# Minibinder design against a bacterial DUF6273 domain-containing protein

The site on this bacterial DUF6273 domain-containing protein posed a problem of mixed chemistry. Aspartates lay among tryptophans and tyrosines on its strands and loops, with arginines on a helix nearby, so a binder had to meet both signs of charge while covering aromatic rings. All structures and binding effects described here were predicted from computer models, and none was measured.

Target sequence: MEVMRNMTIDTELFELGDIISFTLTTGEKVKAKAIRETPNGMLFITVDCLKDEQKMFENPSRAEKVDYEHSDLRKKLNGEIFESFPEEIKGRMVGMRVGQTNCFDMLRIPTEREIFGENPYGKNEPVSVRRFYGMKSRRERIAFQGSETGTWKWYWLQNKVEDSASDFANVSDDGYADYDDASYSYGVRPVFLLS

Starting binder, a helical protein of 84 residues: SPEEYAAAYMRRLQRFYDENRAQVDGFGEEDAGGEDREILAAAKRVLELLAARDVLGMQRIEGLFDDAQHQRFLVIAVAILRRQ

Co-folded model of the target and the binder:
Amino acid sequence: MEVMRNMTIDTELFELGDIISFTLTTGEKVKAKAIRETPNGMLFITVDCLKDEQKMFENPSRAEKVDYEHSDLRKKLNGEIFESFPEEIKGRMVGMRVGQTNCFDMLRIPTEREIFGENPYGKNEPVSVRRFYGMKSRRERIAFQGSETGTWKWYWLQNKVEDSASDFANVSDDGYADYDDASYSYGVRPVFLLS
Amino acid sequence: SPEEYAAAYMRRLQRFYDENRAQVDGFGEEDAGGEDREILAAAKRVLELLAARDVLGMQRIEGLFDDAQHQRFLVIAVAILRRQ
């Protein structure tokens, strides 16, 4: 696993802003950036969106409950998407708590407060949830679809929009807070924890 | 697809207007000077590229703006659209 910190280095210790590079079993090349120190390791977010867009819910009107926990996206993230991560990365992954549950996921997407430091549209989060490193400016929040040479893409956030049956928060292609119906397909920027 | 992008872009611009009505309604092209004239020209060009479904072209222009300039670009672009 190569880590970039101003130049490529070989280390097992992560620092904020480090970039790691790896290839999914599908052949997709991924870079991820270190964005938060935790007692259990370093949180990473992918620099850009994964190549494929995803719906939050395939059919939200038929869902038992419309929230991230019950989302089709969460299931896919921790199913086929997780399985596509290389063993080198999976071997260092630590589970992350799912909302207020005792369940832990290996992959998730960011929340509104983690990207913006506030909740413009989504259900409020505790003030203890802090913005990730390197998300302060609009440009820092912009992500490409699958590569730096593609186009910017909207990407999903976990937060259900208040006063809406099926809207979820997202980050617009130009880096602002936005939202749309769960059945639209948008980019996915996985967050994962490495020990 | 370019068509899905354009639809999402237009939904986003409508939400921007709903939240920034005073700034948008207060902009007049005849009053644009200095930096606003450059941003106005860019906004007109981006809207032409939107009509042509040239997403990459739009983003190349918008990517040149810092955050304050981009906010001003959105005000001006929405103002142009509302007068059409």

In the starting model, binder helix 1 ran past the target's Trp154, Asp173, Asp174, Asp178, Asp180 and several tyrosines. Helix 3 lay against target Thr151 and Trp152, while its end, the following loop and helix 4 met target Arg138, Arg139 and Tyr176. Each step made substitutions in the best design so far and was compared with it.

Step 1. Y9I/L74W was predicted to be severely damaging, and the variant had no reliable bound pose. Binder Tyr9, in helix 1, had only grazed target Trp154, while Leu74, in helix 4, had rested against target Tyr176. These modest contacts did not explain so large an effect, which could not be assigned to either substitution alone. The starting design was retained.

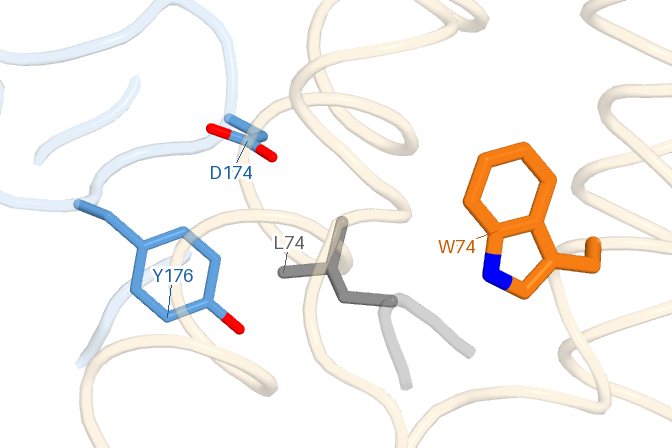
L74W overlaid on the earlier pose near Asp174 and Tyr176, with the old side chain gray, the new one orange and target residues blue. In every panel, a dashed line is a polar contact in that particular model; some don't hold up in repeat predictions, and the text doesn't count them.

Step 2. With R12Y/R15I, predicted affinity fell sharply, and no convincing pose emerged. In binder helix 1, Arg12 had formed a salt bridge with target Asp174 and lain against Tyr176. Arg15 had paired with target Asp178, covered Tyr179 and hydrogen-bonded to its backbone. Arginine suits such a surface because it can lie along a ring while its charged tip reaches a carboxylate. Tyrosine and isoleucine offered no charge, a likely reason for the loss, and the pair was dropped.

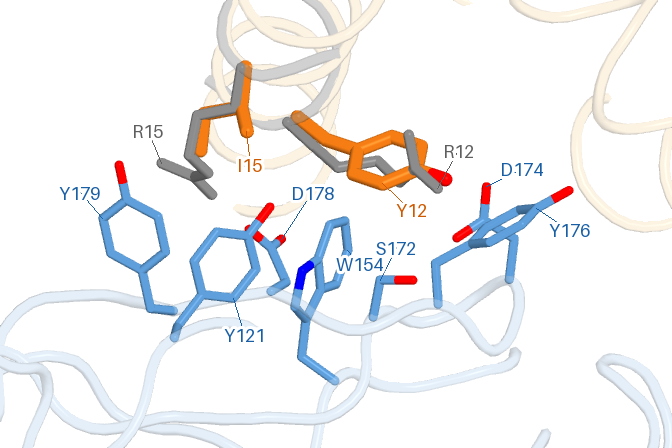
R12Y/R15I overlaid on the earlier pose, with target residues including Asp174, Tyr176, Asp178 and Tyr179.

Step 3. Q59S, in helix 3, was predicted to destabilize the complex. Binder Gln59 had lain across target Thr151 and Trp152, hydrogen-bonding to the Trp152 backbone and to Asp173. Serine kept only the packing against Trp152, and binder His70 also lost its hydrogen bond to target Tyr176. Though polar, serine was probably too short to reach the partners of the glutamine amide. Gln59 stayed.

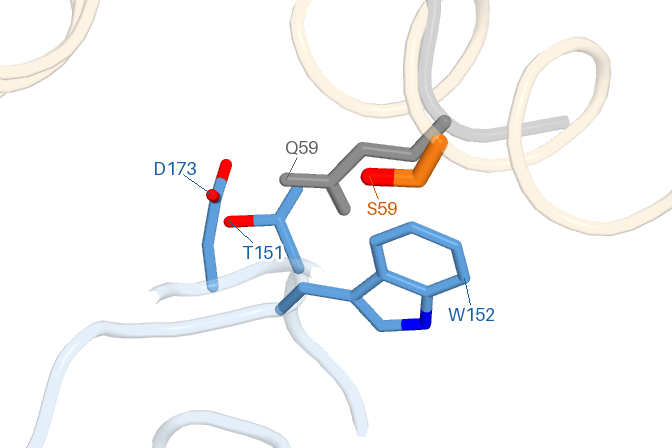
Q59S beside target Thr151, Trp152 and Asp173.

Step 4. The predicted effect of L64E/F65L was positive. At the end of binder helix 3, Leu64 had hydrogen-bonded through its backbone to target Arg139, whereas Glu64 made only glancing contact. In the loop, Leu65 kept the backbone hydrogen bonds that Phe65 had made to target Arg138 and Arg139. Binder Asp67 lost its bond to the Arg138 backbone. The contacts therefore did not account for the gain, although an acid near these arginines may have helped electrostatically. Both substitutions were carried forward.

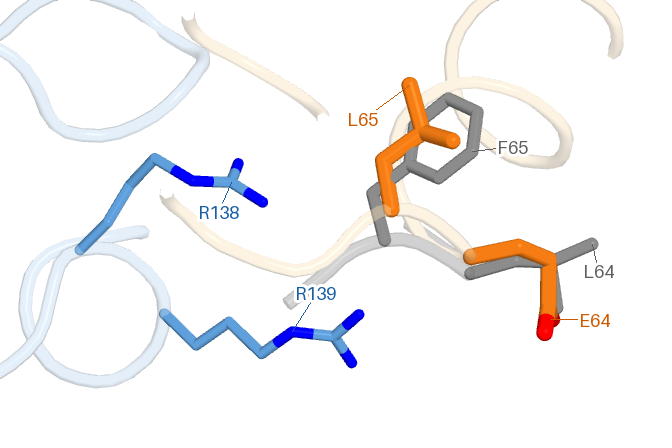
L64E/F65L next to target Arg138 and Arg139.

Step 5. Predicted affinity fell with R12Q/L74W. Binder Arg12 had packed against target Trp154 and Tyr176 and paired with Asp174; glutamine instead made hydrogen bonds to Ser172 and Asp174. Binder Trp74 kept leucine's contact with Tyr176 and added a hydrogen bond to Asp174, but binder Arg15 lost a salt bridge to target Asp180. Neutral hydrogen bonds seemed a poor exchange for charge pairs, and neither substitution was kept. Because this variant held a pose with Trp74, it also hinted that losing Tyr9 had mattered in step 1.

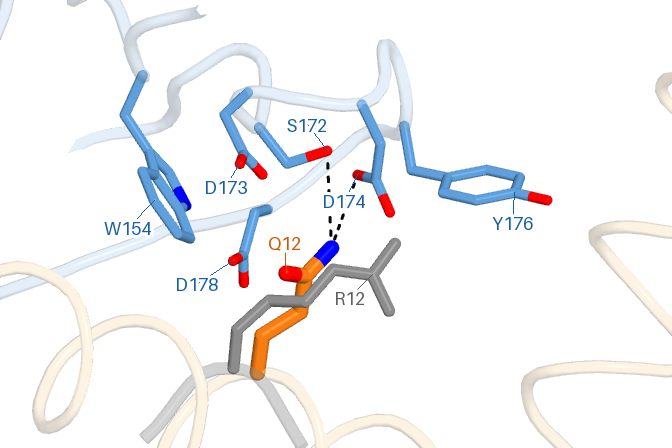
R12Q among target Trp154, Ser172, Asp173, Asp174, Tyr176 and Asp178.

Step 6. G63E/D67W was predicted to destabilize the complex greatly, leaving its pose uncertain. Binder Gly63, late in helix 3, had made a backbone hydrogen bond to target Arg139, and Asp67, in helix 4, had packed and formed a salt bridge with target Arg138. A side chain at position 63 may have crowded the close backbone approach, while tryptophan removed the charge facing Arg138. Either could have been responsible, and both were discarded.

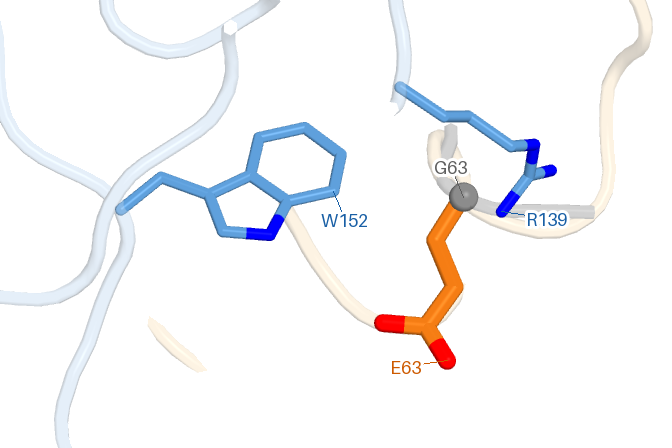
G63E near target Arg139 and Trp152.

Step 7. L74F/I76R, both in helix 4, was predicted to be advantageous. Binder Leu74 had touched target Tyr176, yet Phe74 made no persistent contact with the target, and neither did isoleucine or arginine at position 76. Elsewhere, binder Arg12 gained a salt bridge to target Asp173 and packing against Asp178, and binder Asp67 gained a hydrogen bond to Tyr176. In exchange, binder Leu65 lost its backbone bond to target Arg139, and His70 drew away from Arg138 and Asp174. The benefit appeared indirect, perhaps from altered helix packing or added positive charge. This variant became the best design so far.

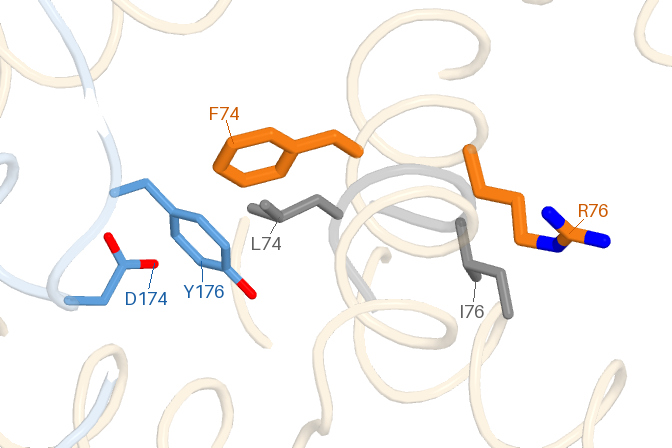
L74F/I76R with target Asp174 and Tyr176.

Step 8. For E19K/L65A, the predicted effect was strongly negative, and the binder could not be placed with confidence. Binder Glu19, in helix 1, had lain against target Tyr121 and hydrogen-bonded to it. Lysine reversed the charge and could not accept a bond from the tyrosine hydroxyl. Binder Leu65 had bonded to target Arg138 through its backbone, which alanine could also do in principle, though a smaller side chain may have supported the loop less well. The pair was not adopted.

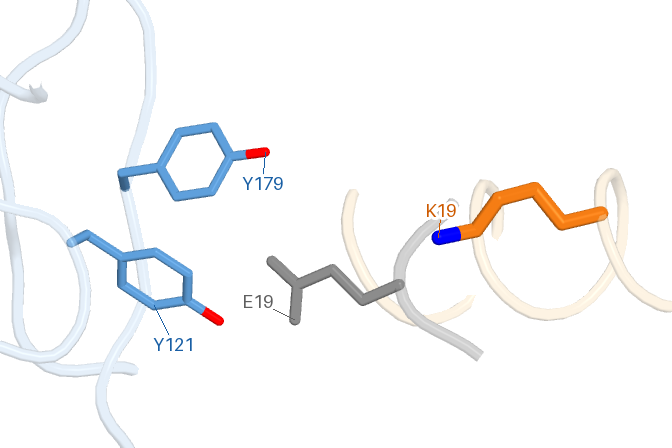
E19K overlaid on the earlier pose beside target Tyr121 and Tyr179.

Step 9. A8G/R15Q, both in helix 1, was predicted to be highly damaging and yielded no dependable pose. The methyl group of binder Ala8 had sat against target Trp154 and Tyr186; glycine removed it and tends to loosen helices. Binder Arg15 had bridged target Asp178 and Asp180 while engaging Tyr179, and neutral glutamine could not reproduce those salt bridges. As in step 2, replacing Arg15 accompanied a large predicted loss, but again alongside another substitution. Ala8 and Arg15 remained.

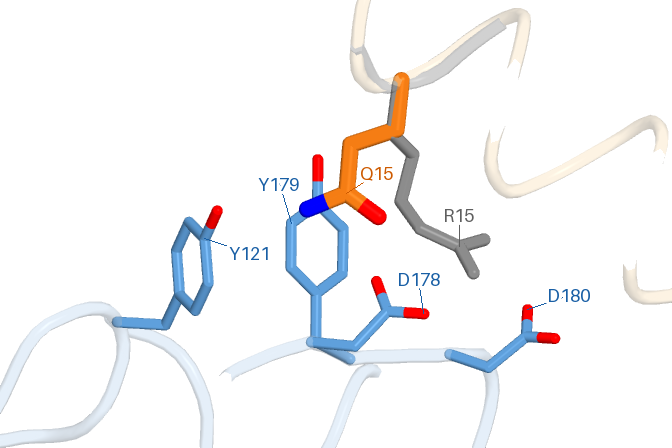
R15Q overlaid on the earlier pose near target Tyr121, Asp178, Tyr179 and Asp180.

Step 10. Predicted affinity dropped steeply with E19L/D66L, and the model settled on no trustworthy pose. Leucine could not replace the hydrogen bond from binder Glu19 to target Tyr121. Binder Asp66, in the loop, had merely brushed target Tyr176, although it may have helped shape the start of helix 4. Together with step 8, this pointed to a role for Glu19 without isolating it. The best design so far was unchanged.

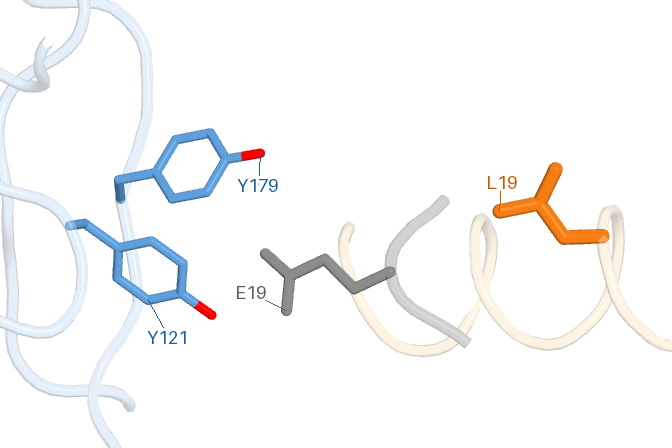
E19L overlaid on the earlier pose next to target Tyr121 and Tyr179.

Step 11. E62R, in helix 3, was predicted to stabilize the complex. Binder Glu62 had held a negative charge close to target Asp174, whereas arginine formed salt bridges with both Asp173 and Asp174. Binder Arg12 also gained a hydrogen bond to target Ser172, while His70 lost one to Asp174. Turning a repulsion into an attraction was the likely source of the gain, and Arg62 was carried forward.

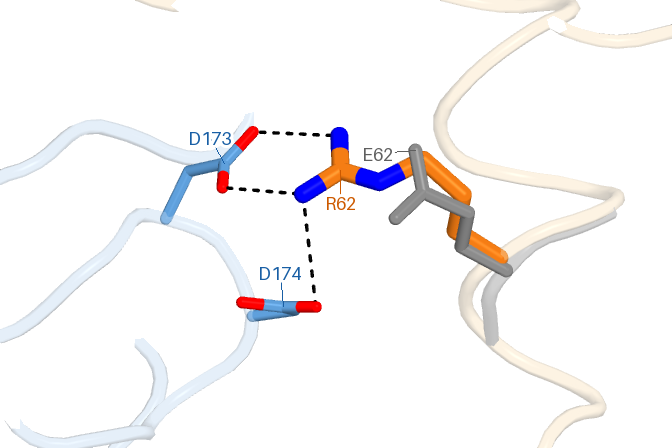
E62R beside target Asp173 and Asp174.

Step 12. L56A/Q59P, both in helix 3, had a large negative predicted effect, and the binder shifted on the target. Ala56 gave up the contact that binder Leu56 had made with target Thr151. Pro59 still touched target Trp152 but lost glutamine's hydrogen bonds and its contact with Thr151. Binder Val55 also left Thr151, Ala8 left target Tyr186, and Arg12 lost its salt bridge to Asp173. Proline lacks a backbone NH and may have distorted the helix, compounding the loss of side-chain contacts. Both substitutions were set aside.

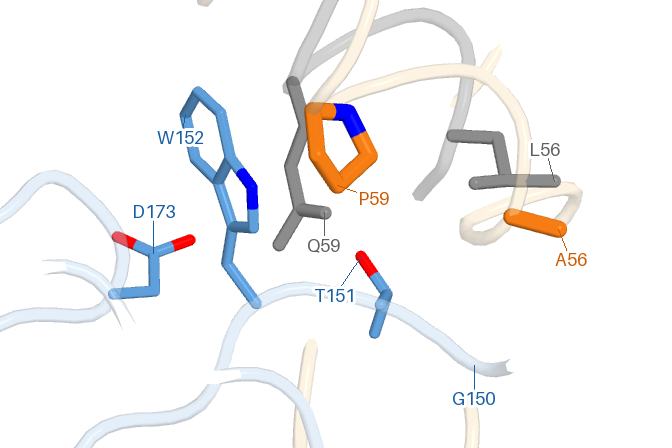
L56A/Q59P near target Gly150, Thr151, Trp152 and Asp173.

Step 13. L65V, in the loop, was predicted to be damaging. The backbone of binder Leu65 had hydrogen-bonded to target Arg138, but valine made only marginal contact with Arg138 and Arg139. Binder Asp67 lost its hydrogen bond to target Tyr176, although Arg12 and Arg62 gained packing against Ser172 and Asp174, respectively. Since phenylalanine and leucine had both supported the backbone bond, the shorter, beta-branched valine may have changed the loop's shape. Leu65 was retained.

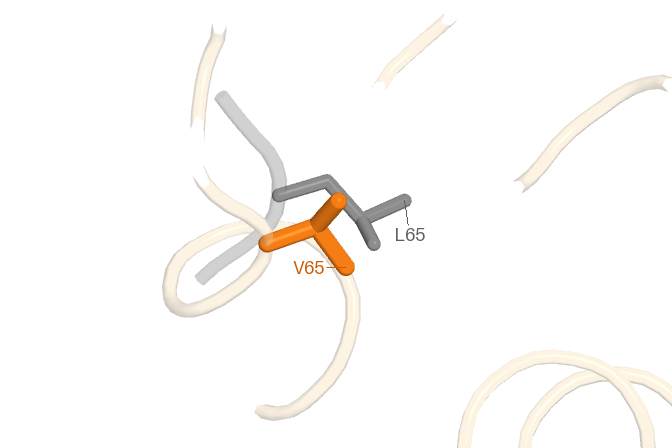
L65V, with no target residue close enough to be drawn.

Step 14. A8L, in helix 1, was predicted to destabilize the complex substantially. Leucine kept alanine's contacts with target Trp154 and Tyr186 and reached Tyr184 as well. Binder Arg12 and Arg62 gained contacts, and binder Glu4 moved away from the like charge of target Glu53. However, binder Tyr9 left Trp154, and Arg11 lost its hydrogen bond to Tyr186. The larger side chain probably wedged the helix away from a snug fit despite touching more rings. Ala8 stayed.

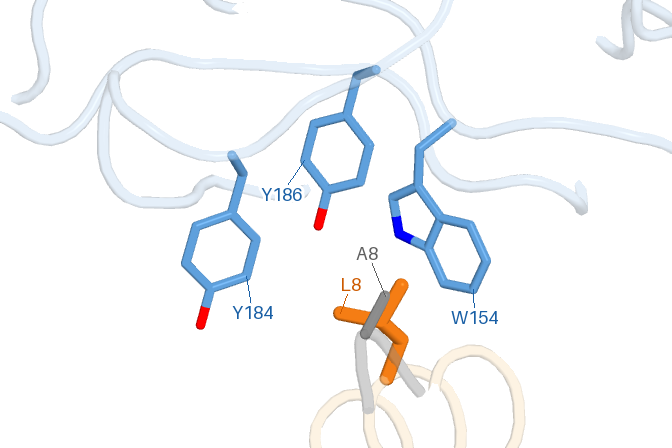
A8L against target Trp154, Tyr184 and Tyr186.

Step 15. Predicted affinity fell markedly with R11H. Binder Arg11, in helix 1, had paired with target Asp180, lain against Tyr184 and hydrogen-bonded to Tyr186. Histidine, shorter and mostly neutral, scarcely reached Asp180. Binder Arg12 lost its Trp154 contact and Asp173 salt bridge, and Asp67 lost its bond to target Tyr176. New contacts from binder Arg12 to Tyr176, Arg62 to Asp174 and Leu65 to Arg139 apparently did not compensate, so Arg11 was kept.

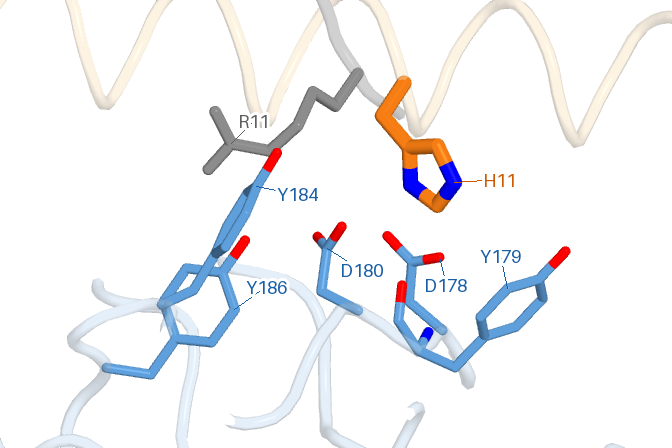
R11H near target Asp178, Tyr179, Asp180, Tyr184 and Tyr186.

The best design overall came from step 11 and carried E62R/L64E/F65L/L74F/I76R. It had a confidently modelled interface and was predicted to bind far better than the starting design.

Final sequence: SPEEYAAAYMRRLQRFYDENRAQVDGFGEEDAGGEDREILAAAKRVLELLAARDVLGMQRIRGELDDAQHQRFFVRAVAILRRQ

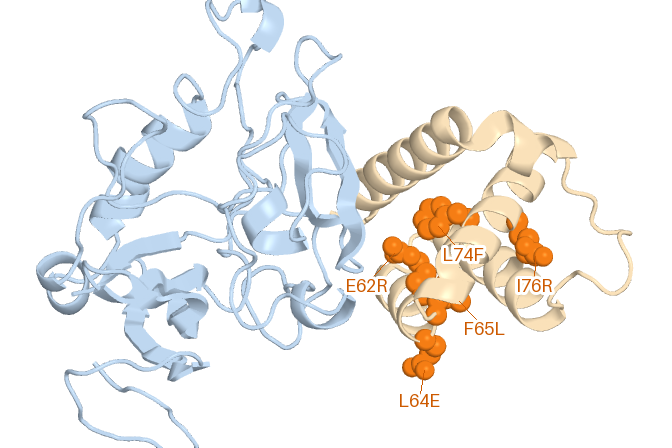
The whole final complex, with the target pale blue, the binder pale orange and side chains that differ from the start as orange spheres.

The predictions favored long, positively charged side chains facing the target's aspartates: binder Arg11 at Asp180, Arg62 at Asp173 and Asp174, Arg12 at Asp173, Asp174 and Asp178, and Arg15 at Asp178 and Asp180. The evidence was most direct for positions 11 and 62, since the others changed only in pairs. Around the target's rings, they favored a small alanine at binder position 8 and the hydrogen-bonding reach of Gln59, with Tyr5 and Tyr9 covering target Trp154 and Val55 and Leu56 covering Thr151.

At the edges, the favored design kept binder Glu19 as an acceptor for target Tyr121 and Tyr179, and Gly63, Leu65 and Asp67 against target Arg138 and Arg139; of these, only Leu65 was tested alone. The predictions argued against an acid at binder position 62, extra bulk at 8, a short side chain at 59, valine at 65, and neutral replacements for the interface arginines of helix 1.